# Reading a minibinder's interface with GroES 2

The surface covered here belongs to co-chaperonin GroES 2 from Alphaproteobacteria. It combines strands and loops, with an aromatic side chain, a hydrophobic patch and several charges. A 68-residue minibinder lays two helices across it.

Target sequence: MNFRPLHDRVVVKRIDAEEKTAGGIIIPDTAKEKPSQGEIVAVGPGGRDEAGKLIPIDLKVGDRVLFGKWSGTEVKIDGKELLIMKESDIMGVITDVGAKKKAA

Starting binder: SDDEEELERRRAELSEDLQKIIKAADDGDFKRYRRLFAKEDREYDAFKADAAEFEKREAARRAKKKKQ

A model of the two together, with the target as the first chain:
Amino acid sequence: MNFRPLHDRVVVKRIDAEEKTAGGIIIPDTAKEKPSQGEIVAVGPGGRDEAGKLIPIDLKVGDRVLFGKWSGTEVKIDGKELLIMKESDIMGVITDVGAKKKAA
Amino acid sequence: SDDEEELERRRAELSEDLQKIIKAADDGDFKRYRRLFAKEDREYDAFKADAAEFEKREAARRAKKKKQ
Repeated sequence: MNFRPLHDRVVVKRIDAEEKTAGGIIIPDTAKEKPSQGEIVAVGPGGRDEAGKLIPIDLKVGDRVLFGKWSGTEVKIDGKELLIMKESDIMGVITDVGAKKKAA
Repeated sequence: SDDEEELERRRAELSEDLQKIIKAADDGDFKRYRRLFAKEDREYDAFKADAAEFEKREAARRAKKKKQ
């Protein structure tokens, strides 16, 4: 990927519910207020505090994340549908807690 | 709803603006890139604020419906 986000921005690839059912969170496809999921594919250098000190983004490529319905802006990069969002838009990082012992 | 449709329309406009930012960076036009980025950043914040108000109104509708 030839795009690198600036400042506190990250690039996210949206994840279908299909990829989560194997050992992750099951979210009904009829849920009206369900959070969206994605995978971090690029991270910016981070934001700056009041003193100008770089605060690196506390996310890394490969992290699976949750974000709100209205979070992020869709873009097309190299023909791929991706999302640009702020680090603050990320509700949380999904670890392998629910899937770590299931090989299914 | 008309409010949800307007939010989706503004989201599409933000997407178009981001494409222009990416093109400016690709063209090496960093003056244009910085200007567009600053503008898009403010527009995104305004959009998120309006989306939050929309969700707040939906929550109020739900509470009002419960009290009928």

All structures here are computed, so every effect on binding is a prediction rather than a measurement. Each step mutates the best design so far and is compared with it.

## Step 1: R11K, S15A, Y44K

Problem: The binder's Arg11 and Ser15 hydrogen-bond to the target's backbone, Arg11 at Lys69, Ser71 and Gly72, and Ser15 at Glu74. Its Tyr44 lies against the target's Gly72, Lys86 and Asp89, bonding to Asp89 and the Gly72 backbone. R11K, S15A and Y44K: keep or toss?

Solution: Toss; predicted binding worsens. Lys11 and Ala15 lose the backbone bonds, while Lys44 reaches the target's Ser71 backbone and pairs with its Asp89. That salt bridge apparently cannot repay the combined losses.

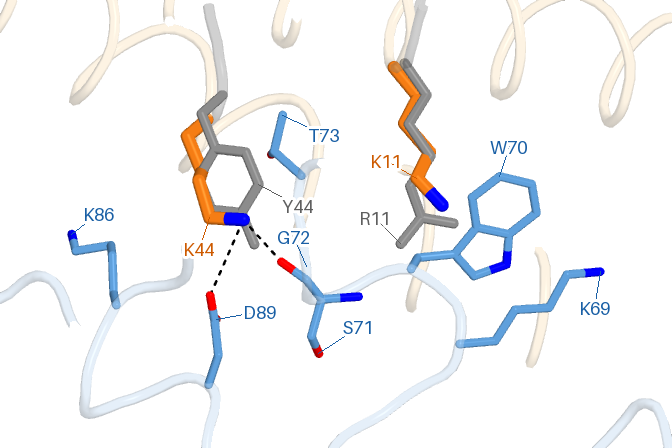
Y44K and R11K near the target's Trp70, Gly72 and Asp89, with old side chains gray, new ones orange and target residues blue. Here and below, any dashes link polar atoms that lie close in one sampled model; the discussion ignores those that don't recur across predictions.

## Step 2: Y44S

Problem: Now the binder's Tyr44 changes alone, to another hydroxyl-bearing residue. Is it correct to say that Y44S is predicted to outperform the best design so far?

Solution: Incorrect; it underperforms badly, and no reliable bound arrangement emerges. Serine is probably too short to fill the ring's space or reach the target's Asp89.

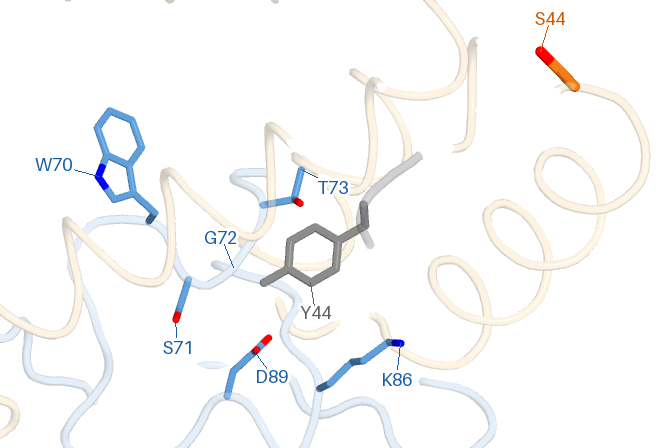
Y44S laid onto the earlier design's pose, near the target's Gly72, Lys86 and Asp89.

## Step 3: E4D

Problem: The binder's Glu4 forms a salt bridge with the target's Lys69 and touches its Trp70. Following E4D, how does predicted binding compare?

Solution: It is comparable, and the starting design stays. The shorter Asp4 still touches the tryptophan but loses the bridge, which suggests that this ion pair contributes little.

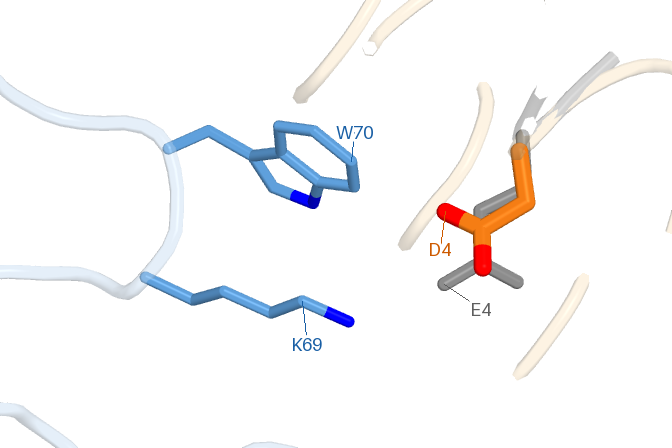
E4D beside the target's Lys69 and Trp70.

## Step 4: L18V, E40Q, R62Y

Problem: The binder's Leu18 rests on the target's Thr73, Val75 and Ile84. Its Glu40 pairs with the target's Arg9, and its Arg62 grazes the target's Glu33. True or false: L18V, E40Q and R62Y would boost predicted affinity.

Solution: False; it stays level, and nothing is carried forward. Val18 no longer reaches Ile84 and Gln40 loses the salt bridge, while Tyr62 meets the target's Asp29 and Thr30. These changes may offset one another, or each may matter little.

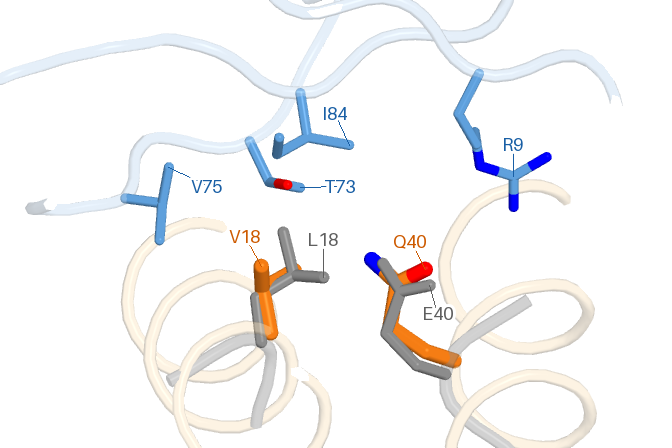
L18V and E40Q with the target's Arg9, Thr73, Val75 and Ile84.

## Step 5: I22F, E40I, Y44W

Problem: The binder's Ile22 nestles among the target's Phe3, Val75 and Ile77, while its Glu40 and Tyr44 hold the target's Arg9 and Asp89, respectively. Is predicted binding impaired by I22F, E40I and Y44W?

Solution: Yes, severely, and the binder's placement becomes uncertain. Larger rings may crowd their sites, and isoleucine cannot form a salt bridge, but we cannot single out a cause.

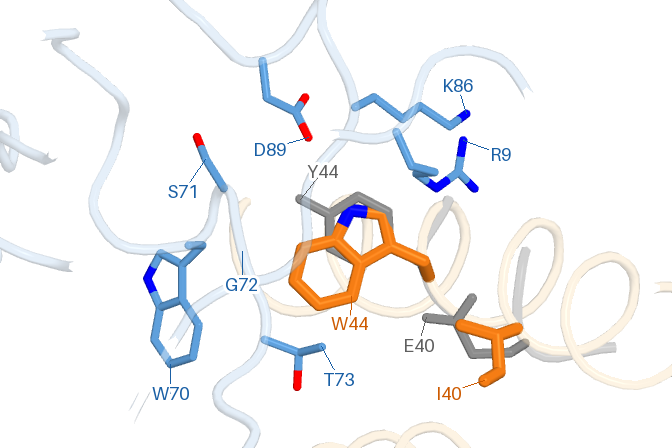
Y44W and E40I near the target's Arg9, Lys86 and Asp89.

## Step 6: L14A, Y33A, F37Y

Problem: The binder's Leu14 brushes the target's Thr73, its Tyr33 leans on the target's Leu6, and its Phe37 covers the target's His7 and Arg9. Do L14A, Y33A and F37Y impair predicted binding?

Solution: No; it is left intact, and the starting design stays. Ala33 lets go of Leu6, but Tyr37 now touches that residue and bonds to its backbone, perhaps compensating.

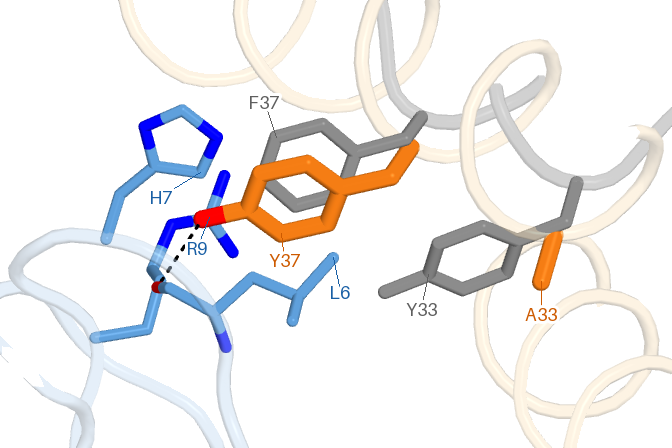
F37Y and Y33A beside the target's Leu6, His7 and Arg9.

## Step 7: L14I, I22F, A51K

Problem: The binder's Leu14 skims the target's Thr73, its Ile22 sits in the hydrophobic patch, and its Ala51 adjoins the target's Trp70. L14I, I22F and A51K: keep or toss?

Solution: Toss; predicted binding worsens greatly, with no dependable model of the complex. Phe22 is shared with step 5, making it a suspect, although a long lysine beside the tryptophan could also interfere.

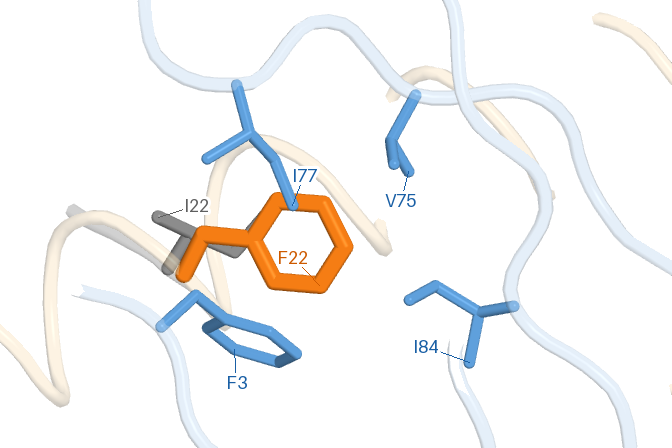
I22F laid onto the earlier design's pose, among the target's Phe3, Val75, Ile77 and Ile84.

## Step 8: E4A, F37P, Y44R

Problem: The binder's Glu4, Phe37 and Tyr44 contact the target around Lys69, Arg9 and Asp89, respectively. Is it correct to say that E4A, F37P and Y44R give better predicted binding?

Solution: Incorrect; the variant falls far behind and finds no convincing placement. Both aromatic rings are gone, and proline may distort the second helix. Any of these changes could contribute.

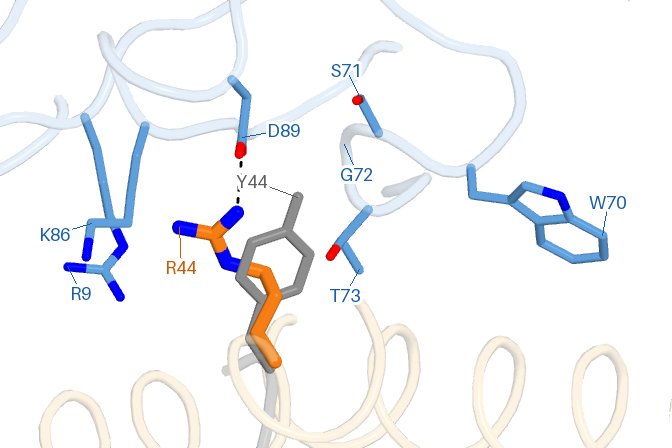
Y44R near the target's Arg9, Lys86 and Asp89.

## Step 9: L18M, D26Q, D41N

Problem: The binder's Leu18 touches the target's Thr73, Val75 and Ile84, its Asp26 has no lasting partner, and its Asp41 forms salt bridges with the target's Arg9 and Lys86. Following L18M, D26Q and D41N, how does predicted binding compare?

Solution: It is better, and this becomes the best design so far. Met18 keeps leucine's partners, Gln26 remains unengaged, and Asn41 hydrogen-bonds to Arg9. The contacts do not explain the gain, though methionine's flexibility or the removal of negative charge might help.

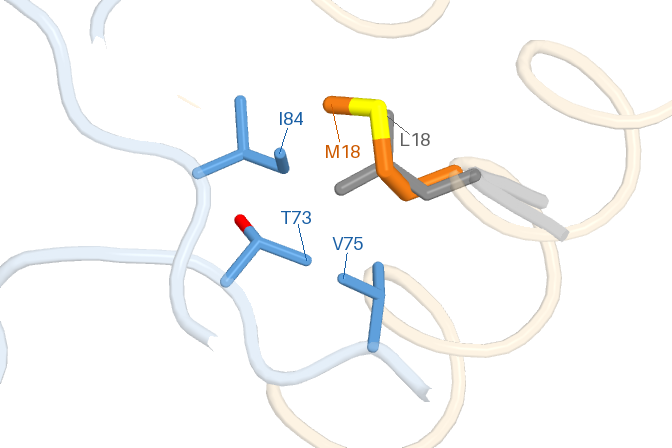
L18M against the target's Thr73, Val75 and Ile84.

## Step 10: F37Y

Problem: The binder's Phe37 still covers the target's His7 and Arg9. True or false: F37Y alone would boost predicted affinity.

Solution: False; it stays level, so the step 9 design remains. Tyr37 keeps the same partners without adding a hydrogen bond of its own. The binder's Asn41 gains one to the target's Lys86, to no evident benefit.

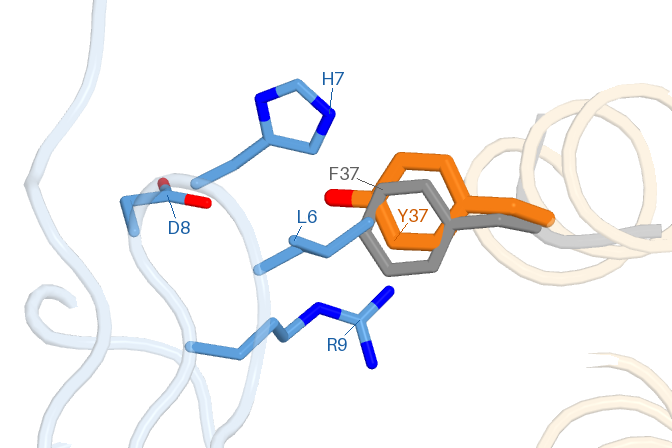
F37Y beside the target's Leu6, His7, Asp8 and Arg9.

## Step 11: E8R, F37Y, A38P

Problem: The binder's Glu8 touches the target's Trp70, its Phe37 lies over the target's His7 and Arg9, and its Ala38 makes no regular contact. Is predicted binding impaired by E8R, F37Y and A38P?

Solution: Not at all; it is enhanced, and all three are carried forward. Tyr37 now hydrogen-bonds to Arg9, and the binder's Asn41 to the target's Lys86. The binder's Arg8 stays on Trp70 despite the target's positive Lys69 nearby. Pro38 makes no lasting contact but might adjust the helix.

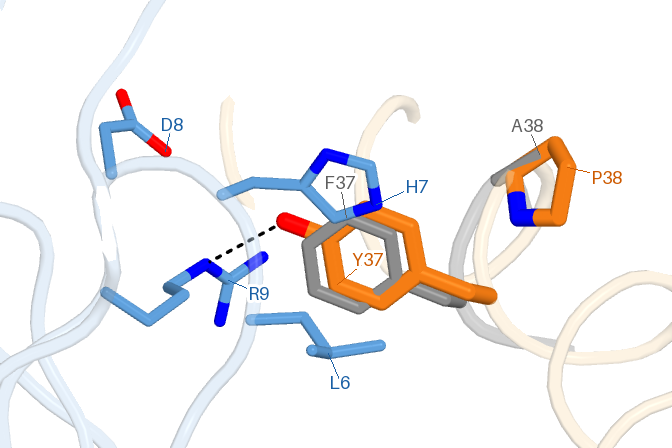
F37Y and A38P near the target's Leu6, His7, Asp8 and Arg9.

## Step 12: F54L

Problem: The binder's Phe54 by now only grazes the target's Trp70. Does F54L impair predicted binding?

Solution: No; it is left intact, and the step 11 design stays. Leu54 loses even that light contact, suggesting that this position is peripheral.

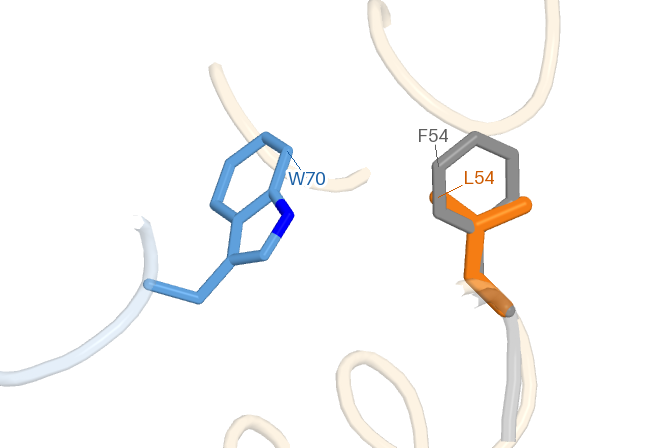
F54L near the target's Trp70.

## Step 13: Y37F

Problem: The binder's Tyr37 covers the target's His7 and hydrogen-bonds to its Arg9. Y37F: keep or toss?

Solution: Toss; predicted binding worsens. The ring contacts survive, but the bond to Arg9 disappears, as does the binder's Asn41 bond to the target's Lys86. Compare step 10: the hydroxyl seems to pay only when its surroundings let it engage.

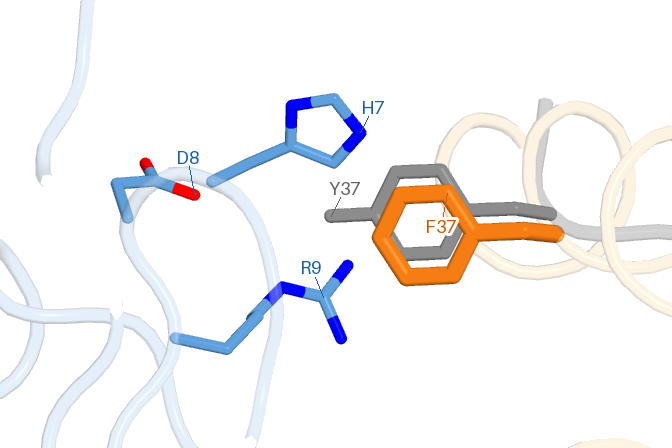
Y37F beside the target's His7, Asp8 and Arg9.

## Step 14: E4W, A25I, N41E

Problem: The binder's Glu4 pairs with the target's Lys69, its Ala25 touches the target's Phe3, and its Asn41 bonds to the target's Arg9 and Lys86. Is it correct to say that E4W, A25I and N41E improve predicted binding?

Solution: Incorrect; the variant underperforms and is dropped. Trp4 lies against the target's Lys69 and Trp70, and Ile25 additionally reaches its Leu6. Glu41 pairs with Lys86 but loses Arg9 and approaches the target's Asp8, where repulsion may offset the added packing.

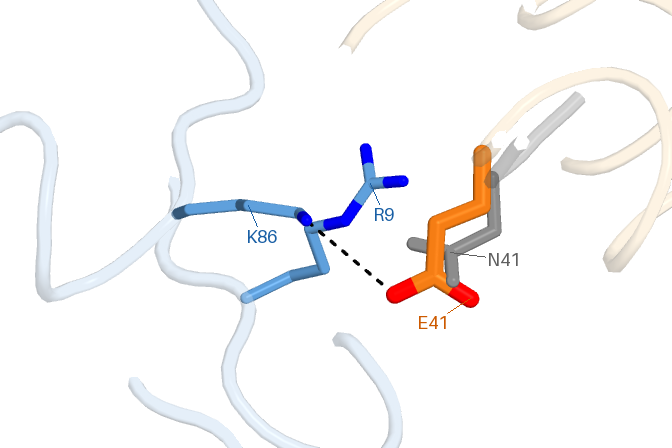
N41E beside the target's Arg9 and Lys86.

## Step 15: E4R, N41H, Y44F

Problem: The binder's Glu4, Asn41 and Tyr44 make polar contacts with the target's Lys69, its Arg9 and Lys86, and its Gly72 and Asp89, respectively. Following E4R, N41H and Y44F, how does predicted binding compare?

Solution: It is far worse, so the variant is dropped. Arg4 loses the salt bridge, His41 hardly reaches its partners, and Phe44 keeps ring contacts without hydrogen bonds. The combined loss of polar links probably explains the fall.

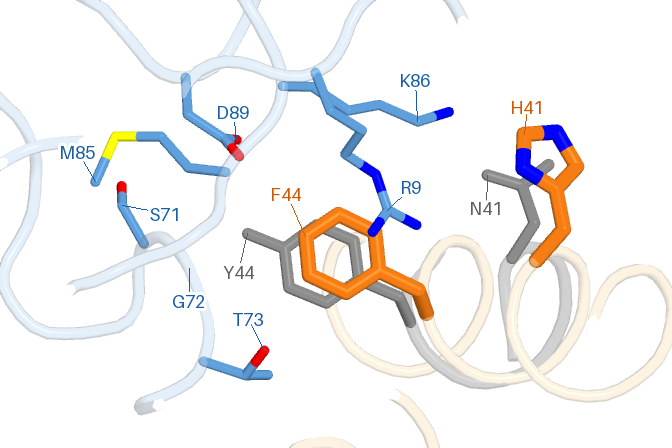
Y44F and N41H near the target's Arg9, Gly72, Lys86 and Asp89.

## Step 16: Y33A

Problem: The binder's Tyr33 leans on the target's Leu6. True or false: Y33A would boost predicted affinity.

Solution: True, it rises greatly, giving a new best design so far. Ala33 scarcely meets Leu6, but the binder's Tyr37 now reaches it. The binder's Gln26 bonds to the target's Asp78, and its Tyr44 meets the target's Arg9. Removing bulk may let the helices settle better. The same mutation brought no net gain in step 6, so its benefit probably depends on the other residues present.

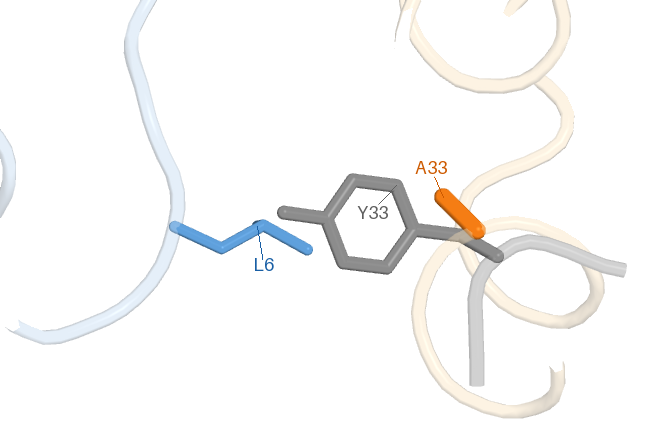
Y33A beside the target's Leu6.

## Step 17: R11Q, L14A, R34Y

Problem: The binder's Arg11 bonds to the backbone around the target's Trp70, its Leu14 now rests on the target's Thr73, and its Arg34 has no stable partner. Is predicted binding impaired by R11Q, L14A and R34Y?

Solution: Yes, severely, and the variant is dropped. Gln11 loses the backbone bonds, Ala14 only skims Thr73, and Tyr34 brushes the target's His7. As in step 1, losing arginine's reach and hydrogen-bond donors is a plausible cause, though it is never tested alone.

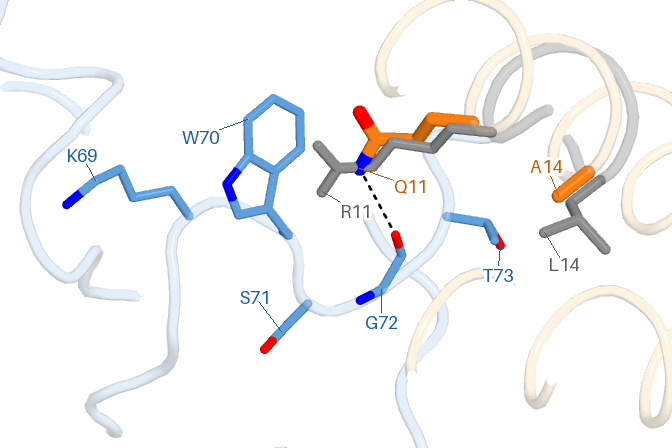
R11Q and L14A along the target's Lys69 to Thr73.

## Step 18: M18L, Q26D, N41D

Problem: The binder's Met18 touches the target's Val75 and Ile84, its Gln26 bonds to the target's Asp78 and Asn2 backbone, and its Asn41 bonds to the target's Arg9 and Lys86. Do M18L, Q26D and N41D impair predicted binding?

Solution: Yes, greatly, so this reversal of step 9 is dropped. Leu18 keeps the hydrophobic contacts, but Asp26 disengages. Asp41 regains salt bridges yet sits near the target's Asp8, and the binder's Tyr37 loses its bond to Arg9. Neutral amides may suit these sites because each has an acidic target neighbor.

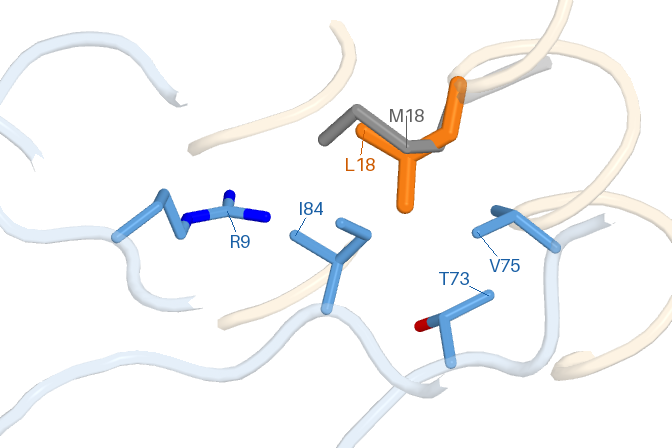
M18L with the target's Arg9, Thr73, Val75 and Ile84.

## What this target asks of a binder

The best design overall comes from step 16 and carries E8R, L18M, D26Q, Y33A, F37Y, A38P and D41N. Its interface is modelled with confidence, and it is predicted to bind far better than the start.

Final binder: SDDEEELRRRRAELSEDMQKIIKAAQDGDFKRARRLYPKENREYDAFKADAAEFEKREAARRAKKKKQ

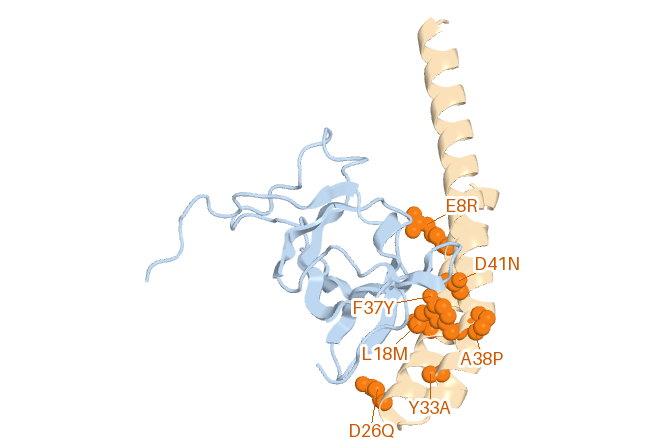
The final complex, with the target pale blue, the binder pale orange and side chains that differ from the start as orange spheres.

On the binder's first helix, the predictions favor Arg11 to grip the backbone around the target's Trp70, and aliphatic side chains such as Met18 and Ile22 for the patch formed by the target's Phe3, Val75, Ile77 and Ile84. Neutral Gln26 suits the target's Asp78.

On the second helix, they favor Tyr44, whose ring and hydroxyl fit among the target's Gly72, Lys86 and Asp89; every variant replacing it fares worse. Tyr37 and Asn41 supply hydrogen bonds to the target's Arg9, with a small residue at binder position 33 nearby. Binder positions 4 and 54 tolerate the conservative changes tested alone.

The predictions argue against shrinking Tyr44 and, less directly because other mutations came along, against replacing Arg11, putting phenylalanine at binder position 22, or placing acids at binder positions 26 and 41. They favor a side chain that suits its whole neighborhood over one that merely offers a salt bridge.